# A minibinder for Rhodobacterales acetolactate synthase

The target is acetolactate synthase from Rhodobacterales, possibly a single domain of it: MRGWGCAFAVLSLVSTHVVAEASLPVPSGQPIYLDNVLLDENPGELWLRFRFVAPNIGQTVGRVGYDVSAVDMDHLCKTLAVPYVAQRELMPARVVISLSDTAVAFGESAPGVTQFFEAYRLENADCIWEEF

The starting minibinder has 71 residues: MISPEELLEAVEEVLRAHGSDARPWVEQSRGGVMVYLRLSSGSIEQIFVSIDADDDESYREVLRELERALR

Modelled complex:
């Protein structure tokens, strides 16, 4: 008869805390994280740039391609950019949604980084896609 | 239409031919490819290449805009 009791299971459940930033919900279900919001005084008008990291975007097999990501960007404009502008009483001439597969500061060259964007005009709390 | 990678390579070649150390990058959009260029002044130039442009028109437009921006 072995009489040595081990009650070591009390505190192990909380020791593996890794704080992961929650991804934003988008139609594709890919992970997307807000990186930065920039007020950009492009020539004579205000552009508002929402910059996101989407680590799974790319043009190769197994990556989330442009066509799927474009739907996600439309969604981000409607669900994040529109409320952001309204809450801050901003009047941007243009909203730009940008995705990159890793964080890159605006204005920096980014060799090998996949980057997608779309531009919108906000009208009546809606995102009107604008061809450049 | 020229791919984003091919466009970036073409821009880098033009910059090299002009002796410029400007730093280009590209973003893909639904309507084409945006070329960004950080100038020595610190300003950022934007050159958009439409999905509807053929390779010759794309190259000439980019060259024209780069020469303007580098002056």
């Amino acid at each position: 008869m072995r009489g040595w009791g081990c009650a070591f299971a009390v505190l192990s459940l909380v020791s593996t805390h890794v704080v992961a930033e929650a991804s934003l919900p988008v139609p594709s279900g890919q992970p997307i994280y807000l990186d930065n919001v920039l007020l950009d005084e492009n020539p004579g008008e205000l552009w508002l740039r929402f910059r996101f990291v989407a680590p799974n975007i790319g043009q190769t097999v197994g990556r989330v391609g442009y066509d799927v990501s474009a739907v996600d960007m439309d969604h981000l404009c409607k669900t994040l950019a529109v409320p952001y502008v309204a809450q801050r009483e901003l009047m941007p001439a243009r909203v730009v949604i940008s995705l990159s597969d890793t964080a890159v500061a605006f204005g920096e060259s980014a060799p090998g980084v996949t980057q997608f964007f779309e531009a919108y005009r906000l009208e009546n709390a809606d995102c009107i896609w604008e061809e450049f | 239409m020229i791919s984003p990678e091919e466009l970036l390579e073409a821009v880098e070649e033009v910059l090299r031919a002009h002796g410029s150390d400007a730093r280009p990058w590209v973003e893909q959009s639904r309507g084409g490819v945006m070329v960004y260029l950080r100038l020595s002044s610190g300003s950022i130039e934007q050159i958009f290449v439409s999905i509807d442009a053929d390779d010759d028109e794309s190259y000439r437009e980019v060259l024209r805009e780069l020469e303007r921006a580098l002056r």

## The site

The site centers on a target strand carrying Gln115, Phe116, Phe117 and Glu118, which pairs with the binder's first strand through backbone hydrogen bonds. On one side lie the target's Tyr66, Asp74, Trp129 and Phe132. On the other is its loop from Phe106 to Pro111, with Trp47 and Arg49 on a nearby strand.

All structures here, and all verdicts on whether a change helps, hurts or preserves binding, come from computation rather than measurement. Each candidate is built on and compared with the template, the best design up to that point. Changes always refer to binder residues.

## The first strand and its neighbors

Pro24Ala alters a first-strand residue whose backbone hydrogen-bonds to the target's Ser109. Against the target, the variant is predicted to perform on par with the template, which is kept. Alanine only grazes Ser109, suggesting that neither the proline ring nor that bond matters much.

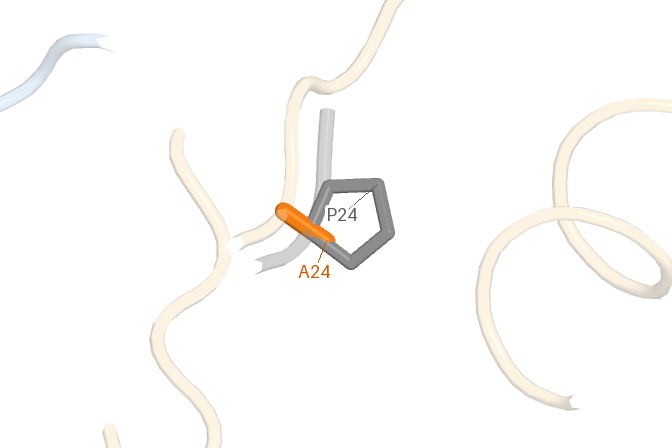
Pro24Ala, with no target residue near enough to draw; close-ups show old side chains in gray, new ones in orange and target residues in blue. Only one of the repeated predictions is pictured each time, with dashes for its possible hydrogen bonds; only those that persist from model to model count as bonds in the text.

Arg23Ile + Val26Thr + Gln28Tyr also lies in the first strand. Arg23 and Val26 skim the target's Ser109 and Gln115, respectively, while Gln28 hydrogen-bonds to Gln59 and rests against Tyr66 and Phe116. All told, the variant is predicted to bind more weakly. Ile23 leans on Ser109 and Tyr28 preserves the strand pairing, but the Gln59 bond disappears and the binder's Pro24 and Trp25 lose loop contacts. Any of these losses could contribute.

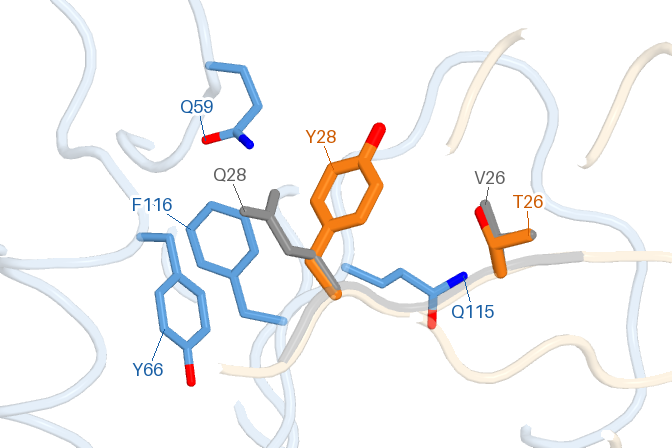
Gln28Tyr and Val26Thr with the target's Gln59, Tyr66, Gln115 and Phe116.

Arg23Met + Met34Ile + Phe48Leu combines the lightly engaged position 23 with second- and third-strand residues that both cover the target's Phe117 and Phe132. Given these changes, the variant is expected to fall far short of the template. No reliable complex emerges, perhaps because two residues over the same aromatic patch are reshaped together.

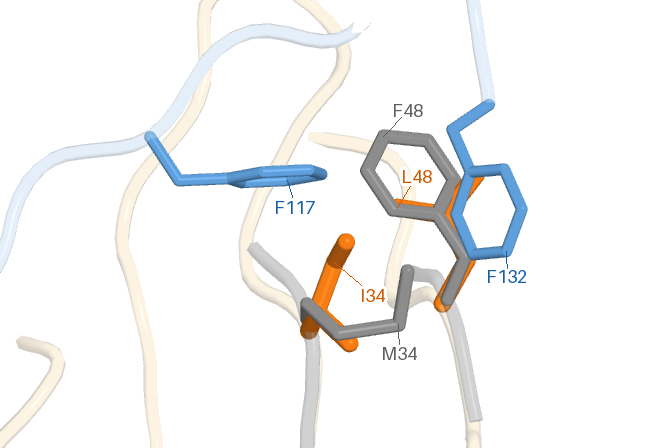
Met34Ile and Phe48Leu with the target's Phe117 and Phe132.

Glu27Leu replaces a first-strand acid lying against the target's Gln115 and Phe117. With it, the modelled complex seems more loosely bound. Leucine touches the same residues, but the binder's Trp25 loses Glu108 and Ser109, and its Tyr36 loses Phe106. Extra hydrophobicity here apparently does not make up for a poorer fit along the target loop.

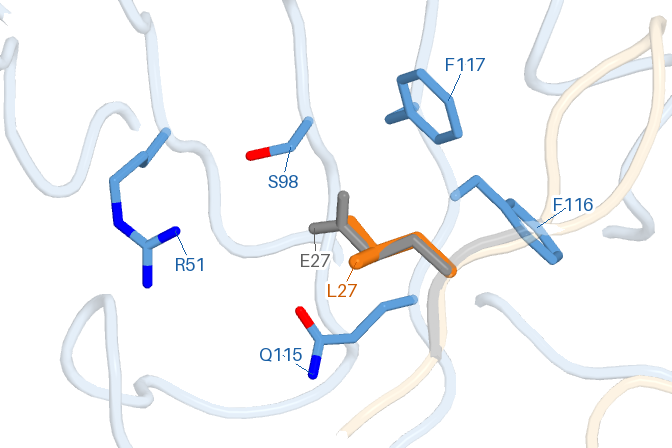
Glu27Leu with the target's Arg51, Ser98, Gln115, Phe116 and Phe117.

Glu27Ala + Gln28His + Phe48Asn alters three residues that meet the target's Phe117, including the strand-pairing glutamine. If tested, it should come out far behind the template. Its placement on the target is uncertain, plausibly because so much of the central contact changes at once.

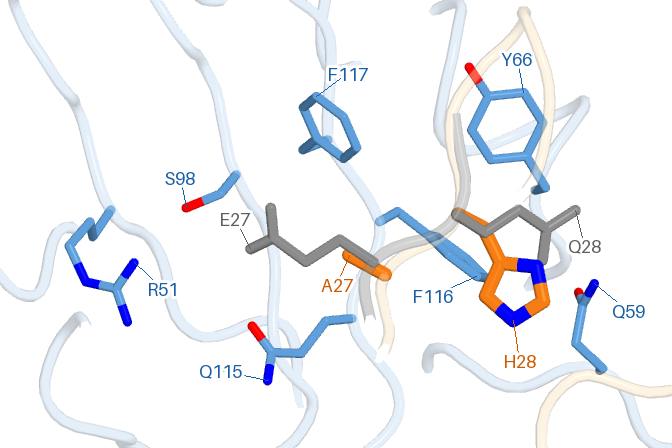
Gln28His and Glu27Ala with the target's Arg51, Gln59, Tyr66, Ser98 and Gln115 to Phe117.

## Across the binder's sheet

Phe48Asn alone swaps the ring covering the target's Phe117 and Phe132 for a small amide. Predicted affinity, with the template as reference, decreases. Asparagine still touches Phe132 and hydrogen-bonds to its backbone, but leaves Phe117. Bonds from the binder's Gln28 to Gln59 and Gln46 to Arg49 also vanish. A polar contact seems a poor trade for aromatic packing here.

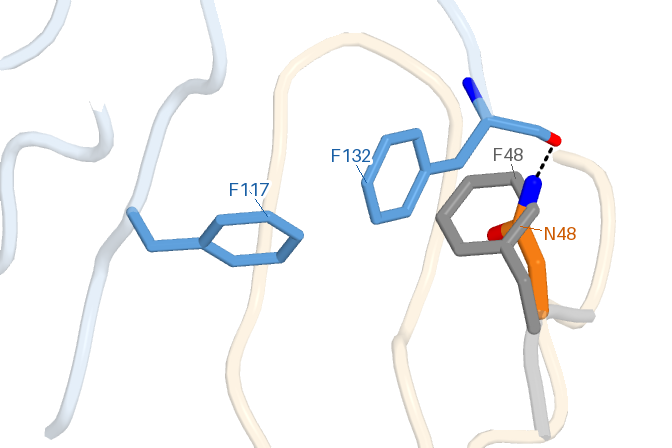
Phe48Asn with the target's Phe117 and Phe132.

Glu27Lys + Met34Ile + Arg38Val changes two neighbors of the target's Phe117, plus a second-strand arginine that hydrogen-bonds to the backbone of Gly107. Against the target, the variant is predicted to perform far worse than the template, with no dependable binding arrangement. Valine's side chain cannot hydrogen-bond, and lysine puts positive charge near the target's Arg51, though neither effect is isolated.

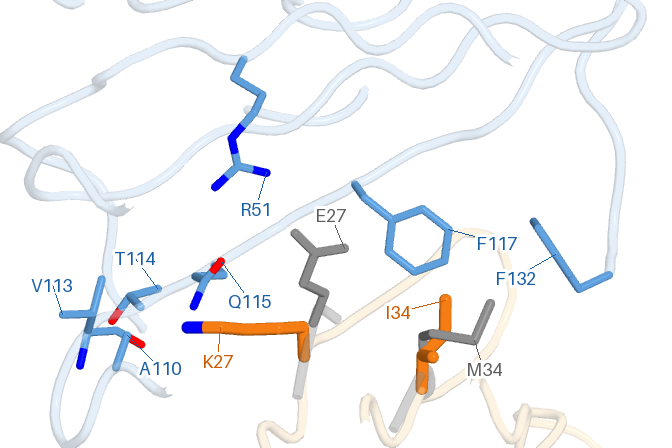
Glu27Lys and Met34Ile laid onto the template's pose, with target residues including Arg51, Gln115, Phe117 and Phe132.

Glu27Asp + Arg30Phe + Phe48Lys again involves two neighbors of the target's Phe117. It also replaces Arg30, in the loop after the first strand, which forms salt bridges with the target's Asp74 and Glu118 and lies against Tyr66 and Trp129. All told, the variant is predicted to bind far more weakly, and its position is unresolved. Removing a charge from an acidic pocket while adding one to an aromatic patch probably suits neither.

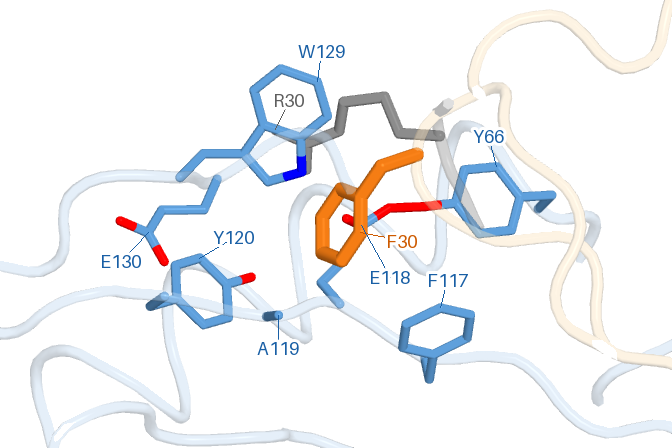
Arg30Phe laid onto the template's pose, with target residues including Tyr66, Phe117, Glu118 and Trp129.

Arg38Phe + Phe48Val replaces the hydrogen-bond donor to the target's Gly107 and the ring over Phe117 and Phe132. Given this pair, the variant is expected to fall well short of the template. No trustworthy complex forms, possibly because phenylalanine cannot supply the bond and valine has little reach.

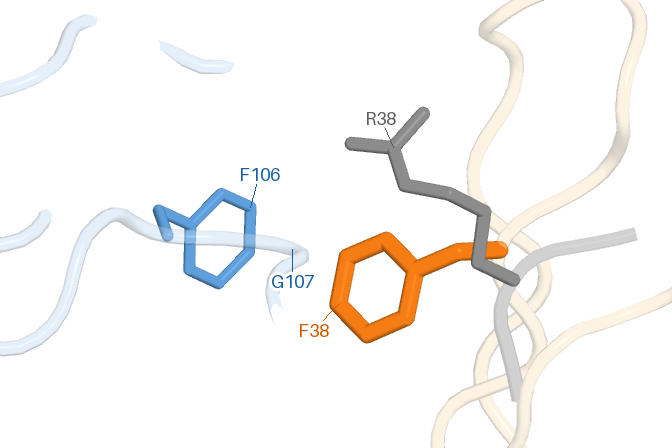
Arg38Phe with the target's Phe106 and Gly107.

## Around the loop at position 30

Arg23Lys + Ser29Gly changes both ends of the first strand, where arginine brushes the target's Ser109 and serine sits against Phe117. With this pair, the modelled complex seems more tightly bound, and it becomes the template. Both new residues make only faint contact. However, the binder's Glu27 and Tyr36 gain hydrogen bonds to Ser98 and Arg49, respectively, and its Asp52 no longer sits near the like-charged Glu131. Arg30 loses its backbone bond to Glu118. Glycine may let the sheet settle differently, but the credit is shared.

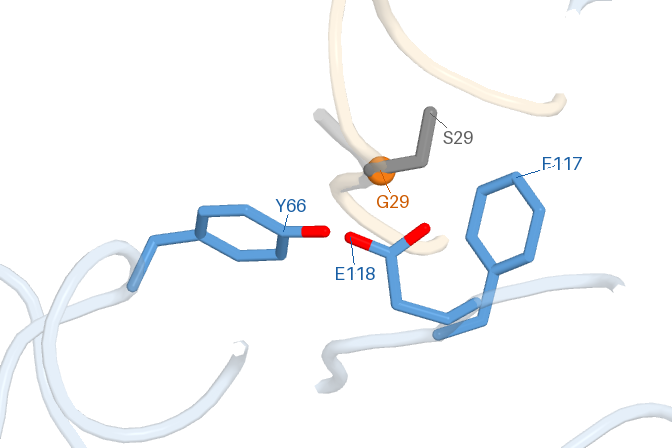
Ser29Gly with the target's Tyr66, Phe117 and Glu118.

Arg38Tyr + Phe48Lys replaces an arginine now salt-bridged to the target's Glu108, along with the ring over Phe117 and Phe132. If tested, it should land far behind the template. The model offers no convincing placement. Losing the charge pair and setting lysine against aromatic rings could both be costly.

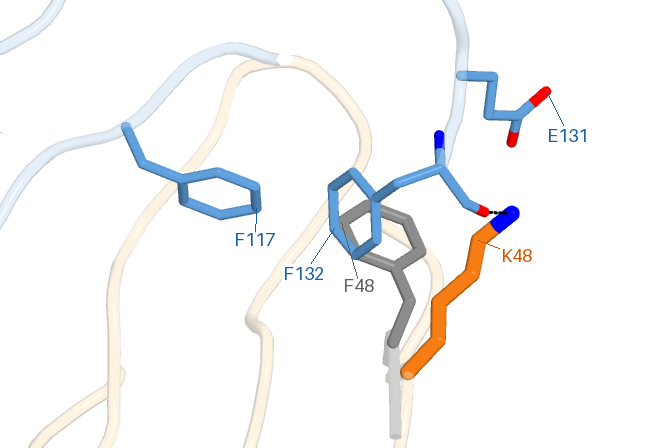
Phe48Lys with the target's Phe117, Glu131 and Phe132.

Glu12Phe + Arg30Lys + Gly31Ala changes the arginine bridging the target's Asp74 and Glu118, plus a helix residue and a loop residue that have no steady contacts. Predicted affinity increases relative to the template, so all three are carried forward. Phe12 reaches the target's Pro111, Ala31 nestles against Trp129 and Phe132, and positions 30 and 31 form backbone bonds with Phe132. Lysine keeps the Glu118 bridge but not the one to Asp74, while the binder's Phe48 leaves Phe117 and Gln46 leaves Trp47. The new contacts may outweigh these losses.

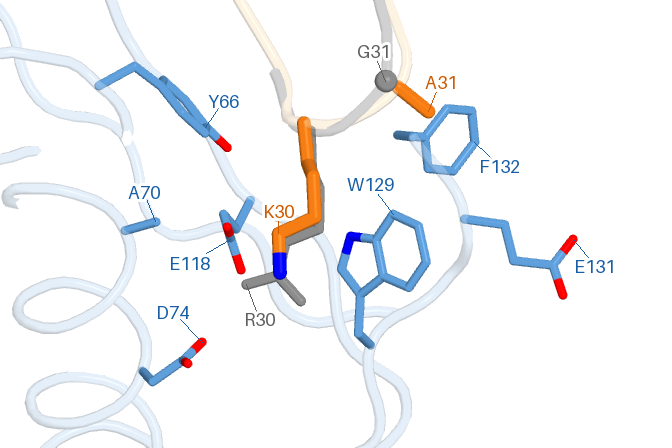
Arg30Lys and Gly31Ala with target residues including Tyr66, Asp74, Glu118, Trp129 and Phe132.

Val26Ala + Val49Leu alters two strand residues, the first grazing the target's Gln115 and the second lacking steady contact. Against the target, the variant is predicted to perform far worse than the template. The binder's Phe12 loses Pro111, while contacts appear with the target's Gln59, Ser109 and Trp47. This hardly explains so large a drop; disturbed packing within the binder is one possibility.

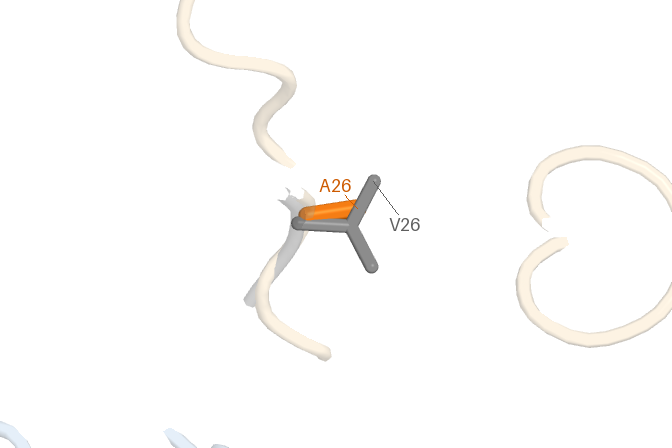
Val26Ala, with no target residue near enough to draw.

Lys30Asp reverses the charge of the residue that pairs with the target's Glu118 and lies against Tyr66 and Trp129. All told, the variant is predicted to bind far more weakly. The binder docks differently, leaving Asp30 just brushing Pro111. Repulsion from Asp74 and Glu118 is the likely cause, and this lone change supports a need for positive charge here.

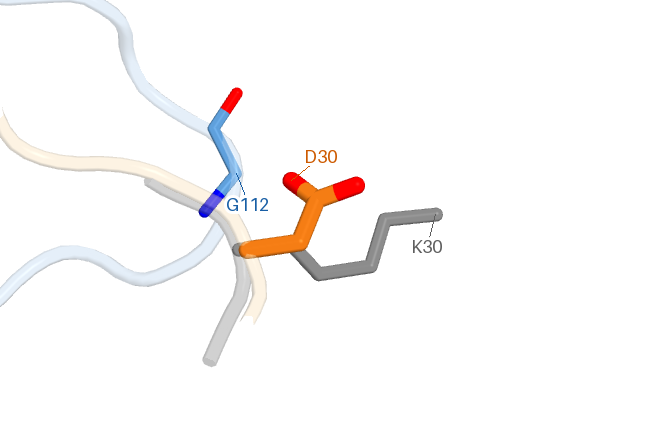
Lys30Asp, with the old binder laid onto the new pose and the target's Gly112 drawn.

## The sheet's flank and the loop

Arg38Asn shortens a side chain that touches the target's Gly107 and hydrogen-bonds to its backbone. Given this change, the variant is expected to surpass the template, and it takes over that role. Asparagine keeps both interactions, while the binder's Gln46 regains Trp47 and its Tyr36 loses Phe106. A compact donor may make the same bond with less flexibility to give up, and the charge appears dispensable.

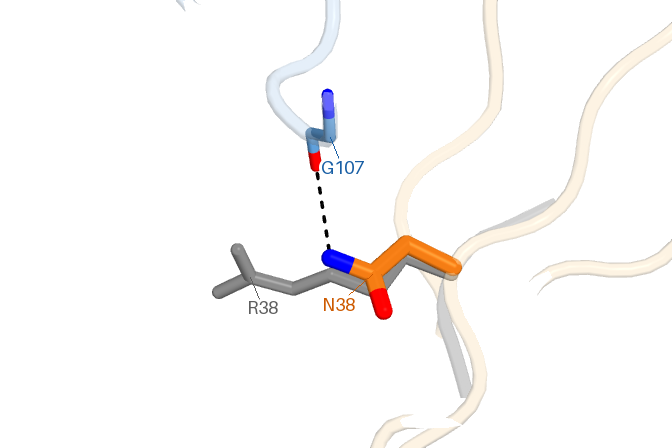
Arg38Asn with the target's Gly107.

Ile2Pro + Lys30Arg + Gln46Met changes an N-terminal residue without steady contact, the lysine paired with the target's Glu118, and a third-strand glutamine that touches Trp47 and hydrogen-bonds to Arg49. With these, the modelled complex seems more tightly bound and becomes the template. Arginine again bridges both Asp74 and Glu118, though its backbone no longer bonds to Phe132. Methionine keeps Trp47 without the Arg49 bond, and proline stays clear of the target. Fuller charge pairing and a nonpolar partner for tryptophan may both help, but neither is tested alone.

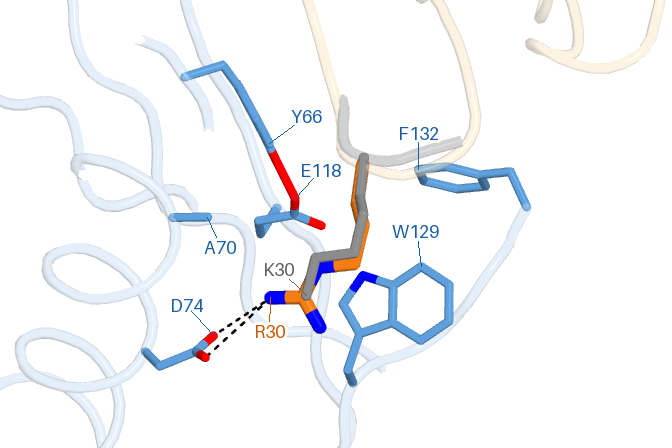
Lys30Arg with the target's Tyr66, Ala70, Asp74, Glu118, Trp129 and Phe132.

Lys23Ala + Arg30Ile + Phe48Leu replaces a lysine now salt-bridged to the target's Glu108, the arginine at Asp74 and Glu118, and the ring against Phe132. If tested, it should finish far behind the template. No reliable docking is found, plausibly because charge pairs go from both ends of the first strand.

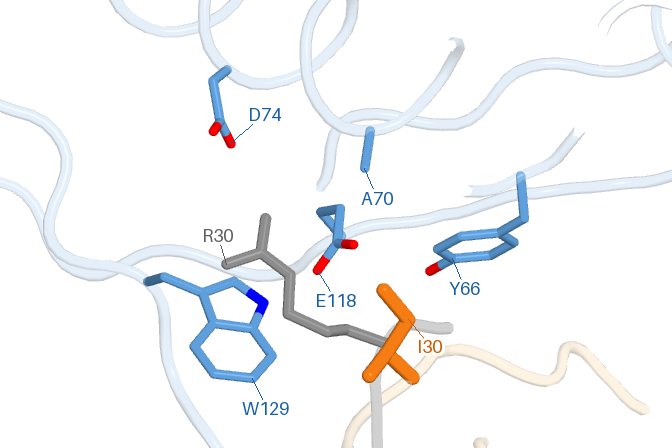
Arg30Ile with the target's Tyr66, Ala70, Asp74, Glu118 and Trp129.

Trp25Phe + Arg30Met + Phe48Met changes the tryptophan resting on the target's Phe106 and Gly107, together with the same arginine and phenylalanine. Predicted affinity falls sharply from the template's, and the binding mode is uncertain. Methionine offers neither arginine's charge nor phenylalanine's flat face, and the smaller ring at 25 may add to the loss.

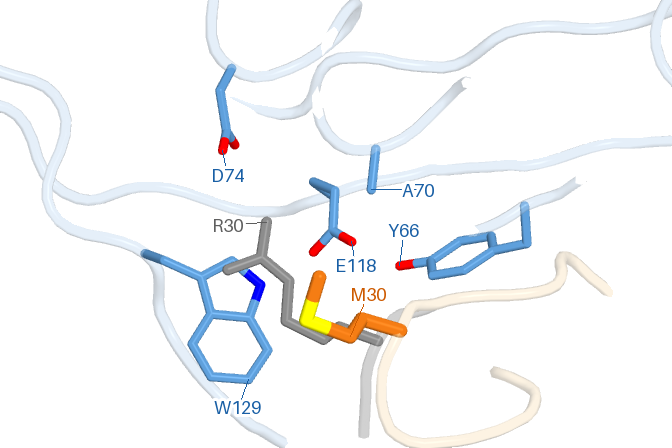
Arg30Met with the target's Tyr66, Ala70, Asp74, Glu118 and Trp129.

## The whole interface

The best design carries Ile2Pro + Glu12Phe + Arg23Lys + Ser29Gly + Gly31Ala + Arg38Asn + Gln46Met, with position 30 back to arginine. It is predicted to bind far better than the starting design, through a confidently modelled interface.

Its sequence is: MPSPEELLEAVFEVLRAHGSDAKPWVEQGRAGVMVYLNLSSGSIEMIFVSIDADDDESYREVLRELERALR

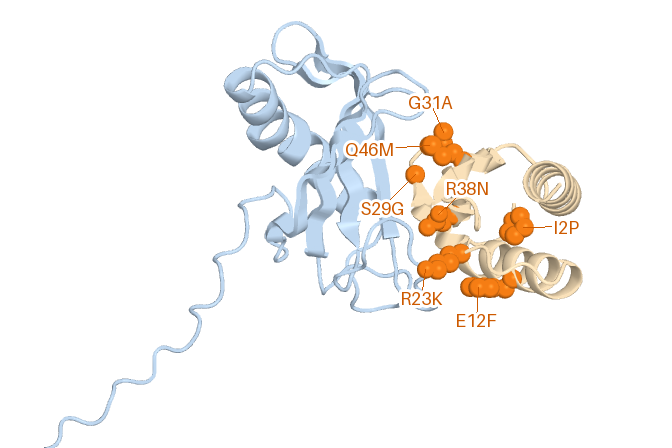
The final complex, with the target pale blue, the binder pale orange and side chains that differ from the start as orange spheres.

The predictions favor a first strand paired with the target's Gln115 and Phe117, with the binder's Gln28 bonding to Gln59 and Glu27 kept in preference to leucine. Position 30 wants a long, positive side chain for the target's Asp74 and Glu118: arginine reaches both, and lysine is tolerated. Position 48 favors phenylalanine against Phe132, beside Met34 over Phe117 and Phe132. Every candidate lacking Phe48 fares worse, although only asparagine is tested alone. Position 38 favors a compact hydrogen-bond donor for the backbone of Gly107.

Around these, the best design sets Trp25 on the target's Phe106 and Gly107. Lys23 at Glu108, Phe12 on Pro111, Ala31 on Trp129, Met46 on Trp47 and the glycine at 29 are also favored, though only as parts of combined changes. The predictions argue against an acid or an uncharged residue at 30, against giving up the ring at 48, and against assuming that Val26 and Val49 can be freely changed because they scarcely meet the target.